The target was a DUF2922 domain-containing protein from Bacillota.

Target sequence: MNMPEIKATMVFERADGKKSTVSVSDADPAVTAAELNSAMDLILAKNVFAPDNNEFVKKISGKLISTTTQDFEMSV

Starting nanobody, numbered sequentially rather than by an antibody scheme: QVQLVETGGGLVQTGGSLRLSCKASGRTSDIAAMGWFRQAPGKERDFVAKIRWSSGSETYADSVKGRFTISRDNASNMVYLLMNNLKPEDTAVYYCAADLLGLGSADREGGYDYWGQGTQVTVSS

A model of the two together, with the target as the first chain:
Amino acid sequence: MNMPEIKATMVFERADGKKSTVSVSDADPAVTAAELNSAMDLILAKNVFAPDNNEFVKKISGKLISTTTQDFEMSV
Amino acid sequence: QVQLVETGGGLVQTGGSLRLSCKASGRTSDIAAMGWFRQAPGKERDFVAKIRWSSGSETYADSVKGRFTISRDNASNMVYLLMNNLKPEDTAVYYCAADLLGLGSADREGGYDYWGQGTQVTVSS
């Protein structure tokens, strides 16, 4: 059974030099690199996910992660 | 923070029409897409429709295509669901949802960041 789960992950550098990740657990598989980059730019501009005193200061990476699970039915 | 409030639910006869409204308040300038889901008693929450804010692109569940129309009003931060030719199987609590980044899958709950409290729609025979 091939029903992939798509997760979008976006990694940012914080003002303190540490990294933070913003994720979308049920991402649209049709998301493009341009759309992902635009979403990351919005996050930087608005700081909607950043901690109070540790703003996101730059983009590090963006990914769509596809996971496929195959379940087998086992006889009792 | 974003708050979503649905209005316009009620009792309507089969074949009738109803328009639902969803008003977004709070940090609404950041919403990339909004959608509608519905949940009948004892069932999972099902996708109905989604609209992307800037492009106006619309997506519908197959069960409502040709009968329901999603629309937006940019000036008022309102999203509407016009429901025509209603059937008893359309009876449900209808929920408005917001996808802040626009990256979420339309038909999955995990693609949305905020949800309203829901409004009851009842379609009588």

All structures and binding outcomes here were computed by a prediction model, and none was measured experimentally.

## Variant 1: CDR3

The binder received methionine in place of Leu101, lysine in place of Leu103 and alanine in place of Ser105. The leucines had packed against hydrophobic target residues: Leu101 against Ala39, Ile43 and Phe49, and Leu103 against Met10, Val24, Val31, Leu36 and Ala39. Ser105 had hydrogen-bonded to target Asp26, backbone to backbone.

This variant's interface was predicted to bind worse, with no reliable placement. Burying lysine's charge among nonpolar residues was a plausible cause.

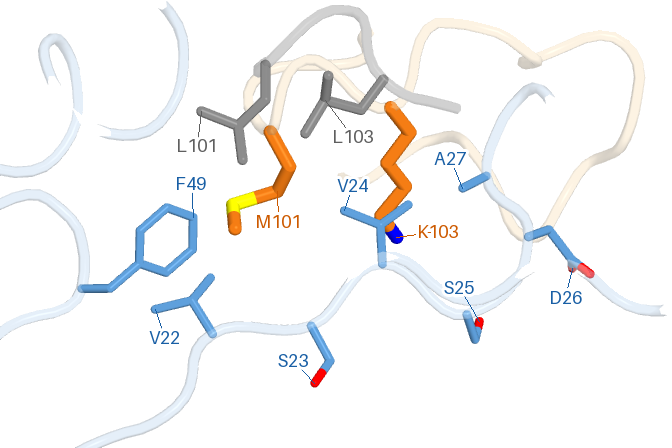
Lys103 and Met101, overlaid on the earlier pose near target Val24, Asp26 and Phe49, with old side chains gray, new ones orange and target residues blue. Only one of the repeated predictions is pictured each time, with dashes for its possible hydrogen bonds; only those that persist from model to model count as bonds in the text.

## Variant 2: CDR3

Arginine went in place of both Gly104, which had grazed target Val24 and Asp26 through Asp28, and Ser105, the backbone partner of target Asp26.

So edited, the binder was predicted to bind far more strongly, and it became the baseline. Arg104 packed against target Val24, while Arg105 kept the backbone bond and leaned on Asp26. Added packing and positive charge beside an acidic loop probably helped, though neither arginine formed a salt bridge.

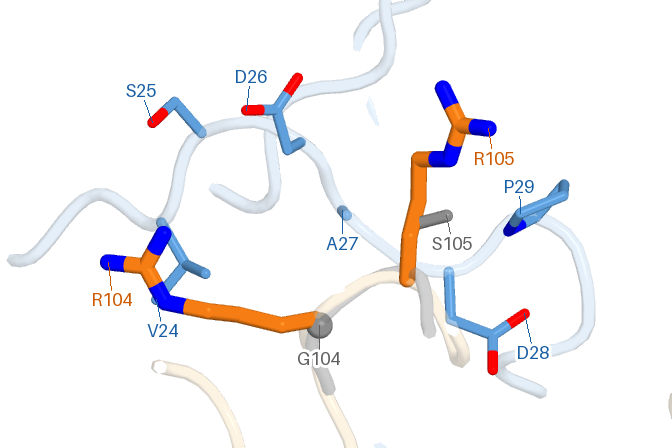
Arg104 and Arg105 beside target Val24, Asp26 and Asp28.

## Variant 3: CDR2 and CDR3

Tyrosine went in place of Arg52, and methionine in place of Leu101. Arg52 had formed salt bridges with target Asp28 and Glu35; Leu101 had rested on target Ala39, Leu42 and Ile43.

These mutations greatly weakened predicted binding and left the pose uncertain. Losing the charge pairs may have mattered, as tyrosine is neutral.

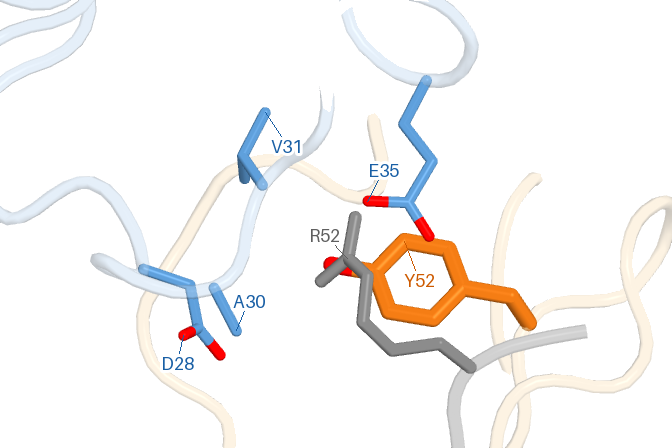
Tyrosine at 52 near target Asp28 and Glu35.

## Variant 4: CDR3

Alanine went in place of Leu101, which had lain against the target's helix, and tyrosine in place of Arg108, a salt-bridge partner of target Asp26.

Engineered into the baseline, the pair loosened predicted binding. Ala101 only brushed target Ala39 and Leu42, and Tyr108 made no lasting contact. Both lost packing and lost charge likely contributed.

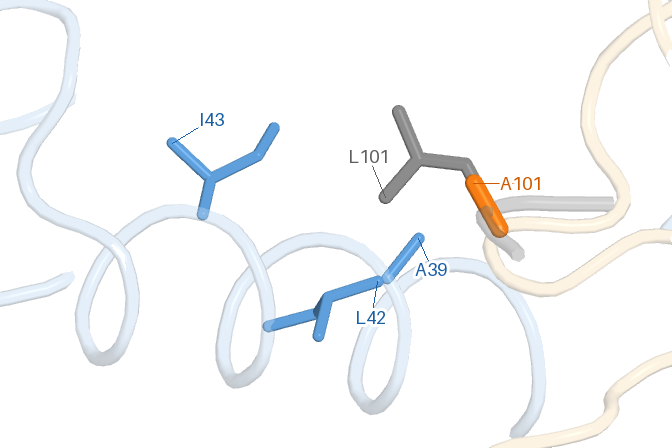
Alanine at 101 facing target Ala39, Leu42 and Ile43.

## Variant 5: CDR2 and CDR3

This variant had tyrosine in place of Ser54, aspartate in place of Ser55 and leucine in place of Ala106. Both serines had hydrogen-bonded to target Glu35; Ala106 had skimmed target Asp28.

The interface was predicted to bind far worse, and no dependable pose emerged. Asp55 may have repelled the target's Glu35.

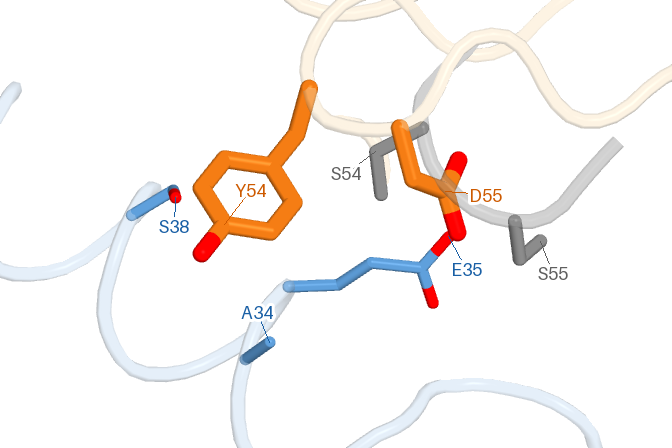
Tyr54 and Asp55 near target Ala34, Glu35 and Ser38.

## Variant 6: CDR3

Proline went in place of Leu103, glutamate in place of Arg105 and isoleucine in place of Arg108. Leu103 had supplied hydrophobic packing and a backbone hydrogen bond to target Asp28; both arginines had engaged target Asp26.

With these mutations, the binder was expected to bind far less strongly, and could not be placed reliably. Proline lacks a backbone hydrogen to donate, and glutamate probably suited the acidic loop poorly.

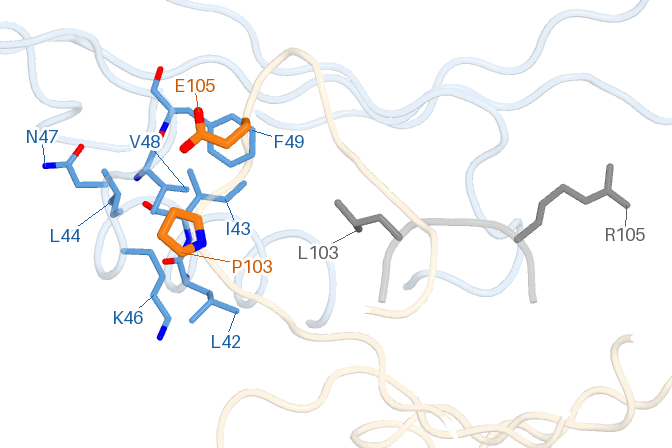
Pro103 and Glu105, overlaid on the earlier pose, with target Leu42, Ile43, Lys46 and Phe49.

## Variant 7: CDR3

Alanine went in place of Leu103, which had occupied the target's hydrophobic patch, and glycine in place of Arg108, which had paired with target Asp26.

Trimming both side chains sharply weakened predicted binding, leaving no trustworthy pose. Presumably alanine underfilled the patch while glycine gave up the salt bridge.

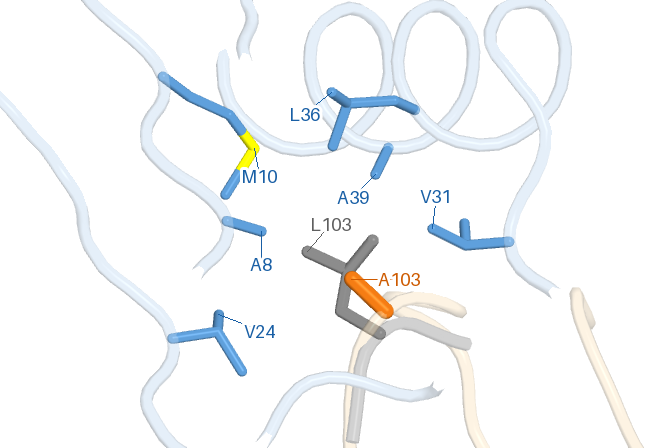
Alanine at 103 near target Met10, Val24, Val31 and Leu36.

## Variant 8: CDR2 and CDR3

Threonine went in place of Ser55, which had hydrogen-bonded to target Glu35, and isoleucine in place of Leu103, in the hydrophobic patch.

Introduced into the baseline, these mutations greatly loosened predicted binding. Both new residues kept the old contacts and added some, so local contacts did not explain it. Elsewhere, binder Lys50 lost its salt bridge to target Asp28, and binder Arg52 left target Ala30 and Val31, perhaps reflecting a shifted fit.

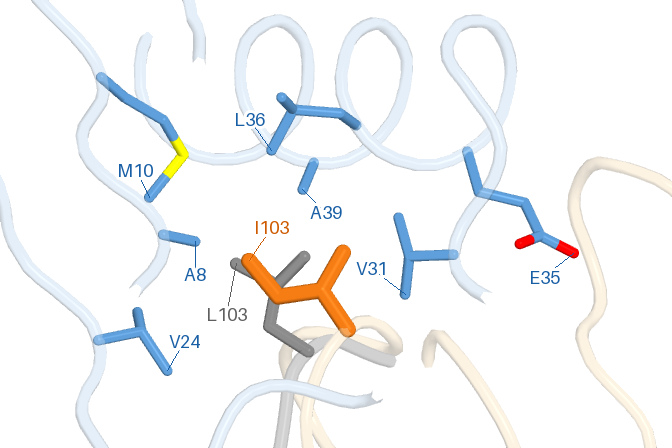
Isoleucine at 103 among target Met10, Val24, Val31 and Leu36.

## Variant 9: CDR2

The mutations were isoleucine in place of Ser54, asparagine in place of Ser55 and arginine in place of Ser57. The first two serines had hydrogen-bonded to target Glu35; the third had hardly reached target Ala30.

This interface was predicted to bind better, and all three mutations joined the baseline. Ile54 packed against target Glu35 and Ser38, and Asn55 kept the hydrogen bond. Arg57 formed salt bridges with target Asp28 and Glu35 and bonded to Ala30's backbone. That plausibly outweighed binder Lys50's lost salt bridge, though no mutation was tested alone.

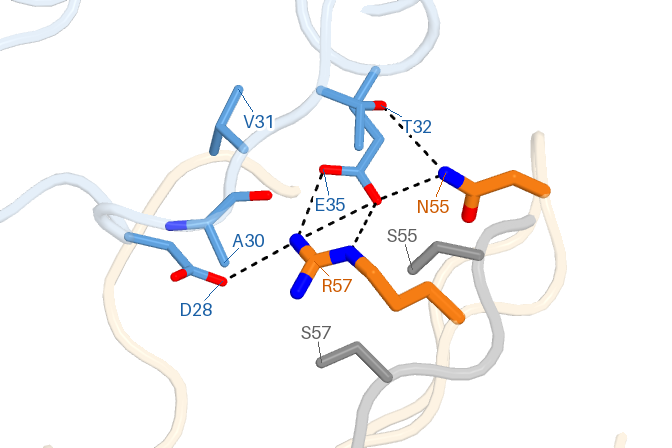
Arg57 and Asn55 beside target Asp28, Ala30 and Glu35.

## Variant 10: CDR1

The binder received glycine in place of Arg27, which had sat near the target's like-charged Lys46, and tyrosine in place of Asp30, which had formed a salt bridge with that lysine.

So modified, it was predicted to bind about as strongly, and the baseline stayed. Gly27 made no stable contact, and Tyr30 packed against target Leu42. Relieved repulsion and new packing may have offset the lost bridge.

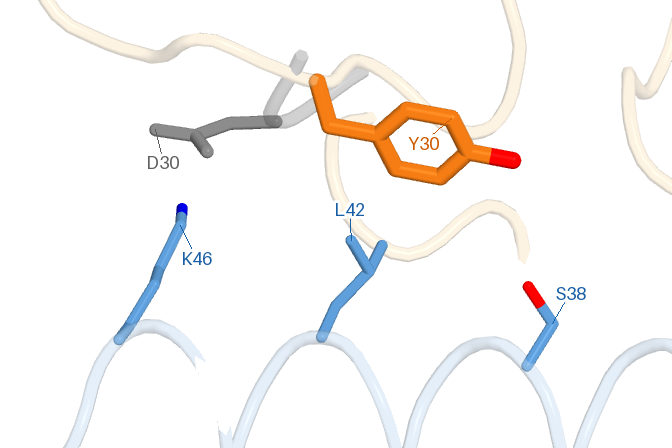
Tyrosine at 30 near target Leu42 and Lys46.

## Variant 11: all three CDRs

Tyrosine went in place of Ser29, isoleucine in place of Arg57 and methionine in place of Arg104. Ser29 had grazed target Leu42, Arg57 had bridged target Asp28 and Glu35, and Arg104 had rested on target Val24.

Together they weakened predicted binding greatly. Tyr29 found no consistent partner, and Ile57 and Met104 made only glancing contacts. Binder Lys50 and Arg52 picked up salt bridges, apparently too little to compensate.

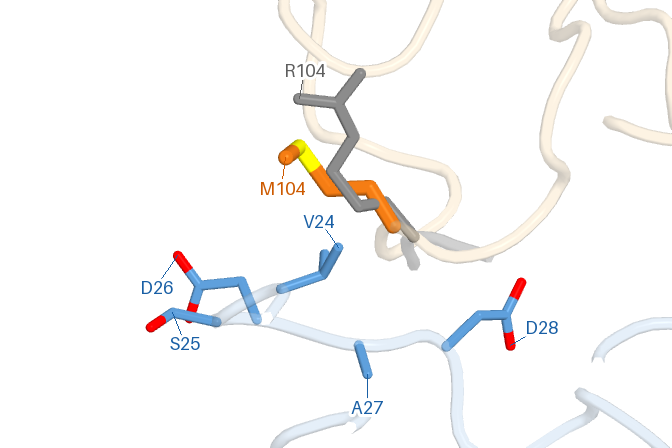
Methionine at 104 along target Val24 through Asp28.

## Variant 12: CDR3

This variant had tyrosine in place of Leu101, methionine in place of Leu103 and lysine in place of Arg105. The leucines had covered the target's hydrophobic surface; Arg105 had held target Asp26.

Built into the baseline, the mutations greatly loosened predicted binding. Lys105 kept arginine's contacts, but Tyr101 lost target Ala39, and Met103 lost target Val31 and Leu36. Leucine's shape probably fitted better.

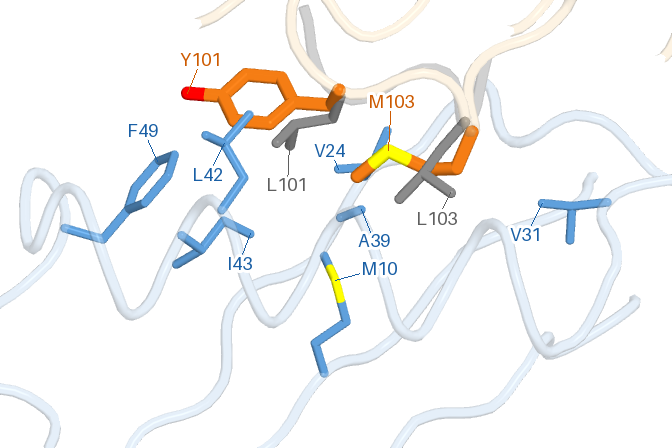
Met103 and Tyr101 near target Met10, Val24, Leu42 and Ile43.

## Variant 13: CDR2 and CDR3

Valine went in place of Ile54, which had touched target Glu35 and Ser38, and histidine in place of Leu103, in the hydrophobic patch.

The interface was predicted to bind far worse. Val54 kept its contacts and added target Ala34, whereas His103 lost target Met10, Val24 and Val31. A polar ring in a nonpolar site was the likelier cause.

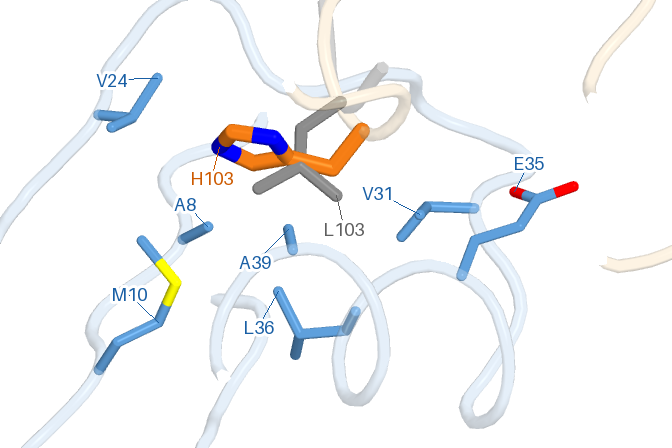
Histidine at 103 near target Met10, Val24, Leu36 and Ala39.

## Variant 14: CDR2 and CDR3

Tryptophan went in place of Arg52, glutamine in place of Arg57 and aspartate in place of Arg108. These arginines had formed salt bridges with target Asp28, Glu35 and Asp26.

Thus edited, the binder was expected to bind far less strongly. Trp52 packed against target Asp28 and Glu35, Gln57 hydrogen-bonded to target Ala30 and Glu35, and Asp108 lost steady contact. Neutral contacts seemingly could not replace charge pairs.

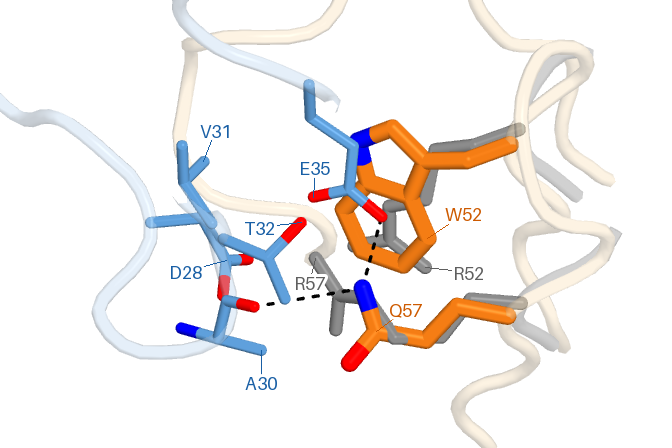
Gln57 and Trp52 beside target Asp28, Ala30 and Glu35.

## Variant 15: CDR2 and CDR3

Lysine went in place of Arg57, which had linked target Asp28, Ala30 and Glu35, and histidine in place of Arg105, which had lain against target Asp26.

These mutations greatly weakened predicted binding and left the binder's placement unclear. Lysine offers fewer hydrogen bonds than arginine and histidine is mostly neutral; either could have mattered.

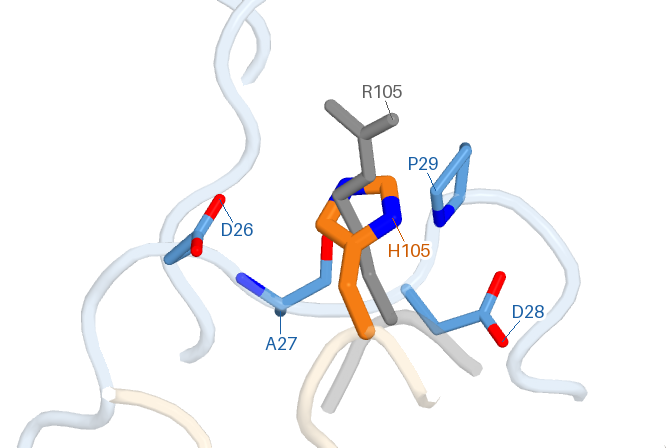
Histidine at 105 near target Asp26 and Asp28.

## Variant 16: CDR2 and CDR3

The mutations were leucine in place of Ile54, methionine in place of Arg104 and serine in place of Arg105. The old residues had packed against target Glu35 and Ser38, Val24, and Asp26, respectively.

Added to the baseline, they greatly loosened predicted binding. Leu54 traded target Ser38 for Ala34, Met104 still touched target Val24, and Ser105 hydrogen-bonded to the target's backbone. With so much contact retained, losing two positive charges was a plausible explanation.

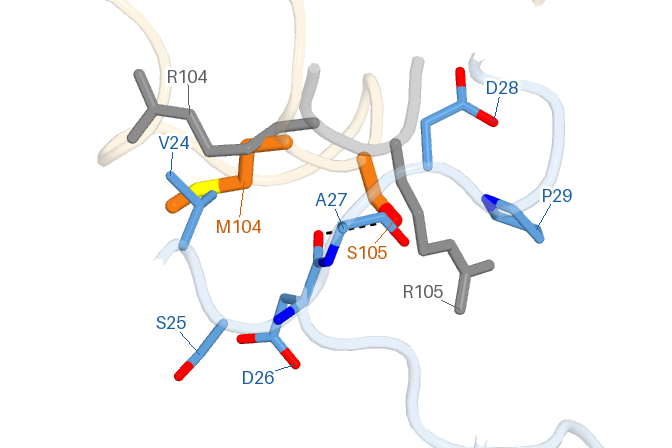
Met104 and Ser105 beside target Val24, Asp26 and Ala27.

## Variant 17: CDR2 and CDR3

Asparagine went in place of Arg57, the partner of target Asp28 and Glu35, and alanine in place of Leu100, which had only skimmed target Leu42.

This interface was predicted to bind worse. Ala100 remained marginal, Asn57 made no lasting contact, and binder Asp30 lost its salt bridge to target Lys46. Short, neutral asparagine probably could not take over arginine's role.

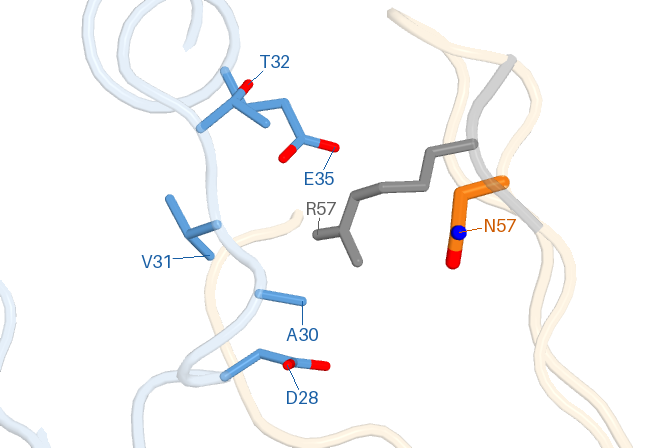
Asparagine at 57 near target Asp28, Ala30 and Glu35.

## What the target wanted

The best design was variant 9, carrying Ile54, Asn55, Arg57, Arg104 and Arg105. It was predicted to bind far better than the starting nanobody, with moderate confidence in its interface.

Final sequence: QVQLVETGGGLVQTGGSLRLSCKASGRTSDIAAMGWFRQAPGKERDFVAKIRWINGRETYADSVKGRFTISRDNASNMVYLLMNNLKPEDTAVYYCAADLLGLRRADREGGYDYWGQGTQVTVSS

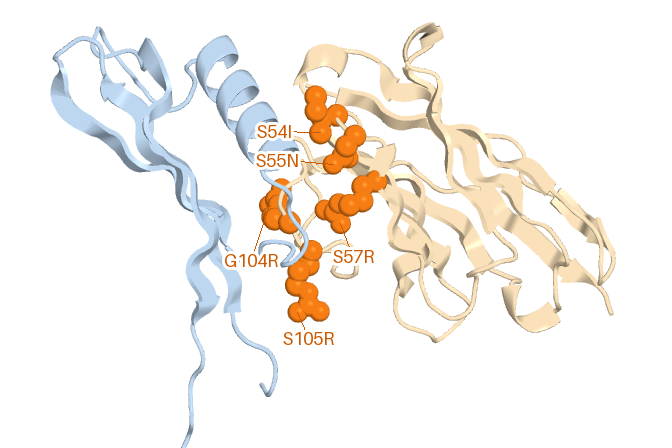
The final complex, with the target pale blue, the binder pale orange and the mutated side chains as orange spheres.

Mutations always came in groups, so individual preferences remained inferences. The predictions favored leucine at binder position 103, in the target's patch of Met10, Val24, Val31, Leu36 and Ala39, and at 101, against target Ala39, Leu42 and Ile43. Around this core they favored arginines: at 52 and 57 for target Asp28 and Glu35, at 105 and 108 for Asp26, and at 104 over Val24. Isoleucine at 54 and a neutral hydrogen-bonding asparagine at 55 suited the target's helix, while binder positions 27 and 30 appeared more tolerant.

The predictions disfavored variants that removed those arginines, put acidic residues near the target's carboxylates, or replaced either leucine, even with a similar hydrophobic side chain.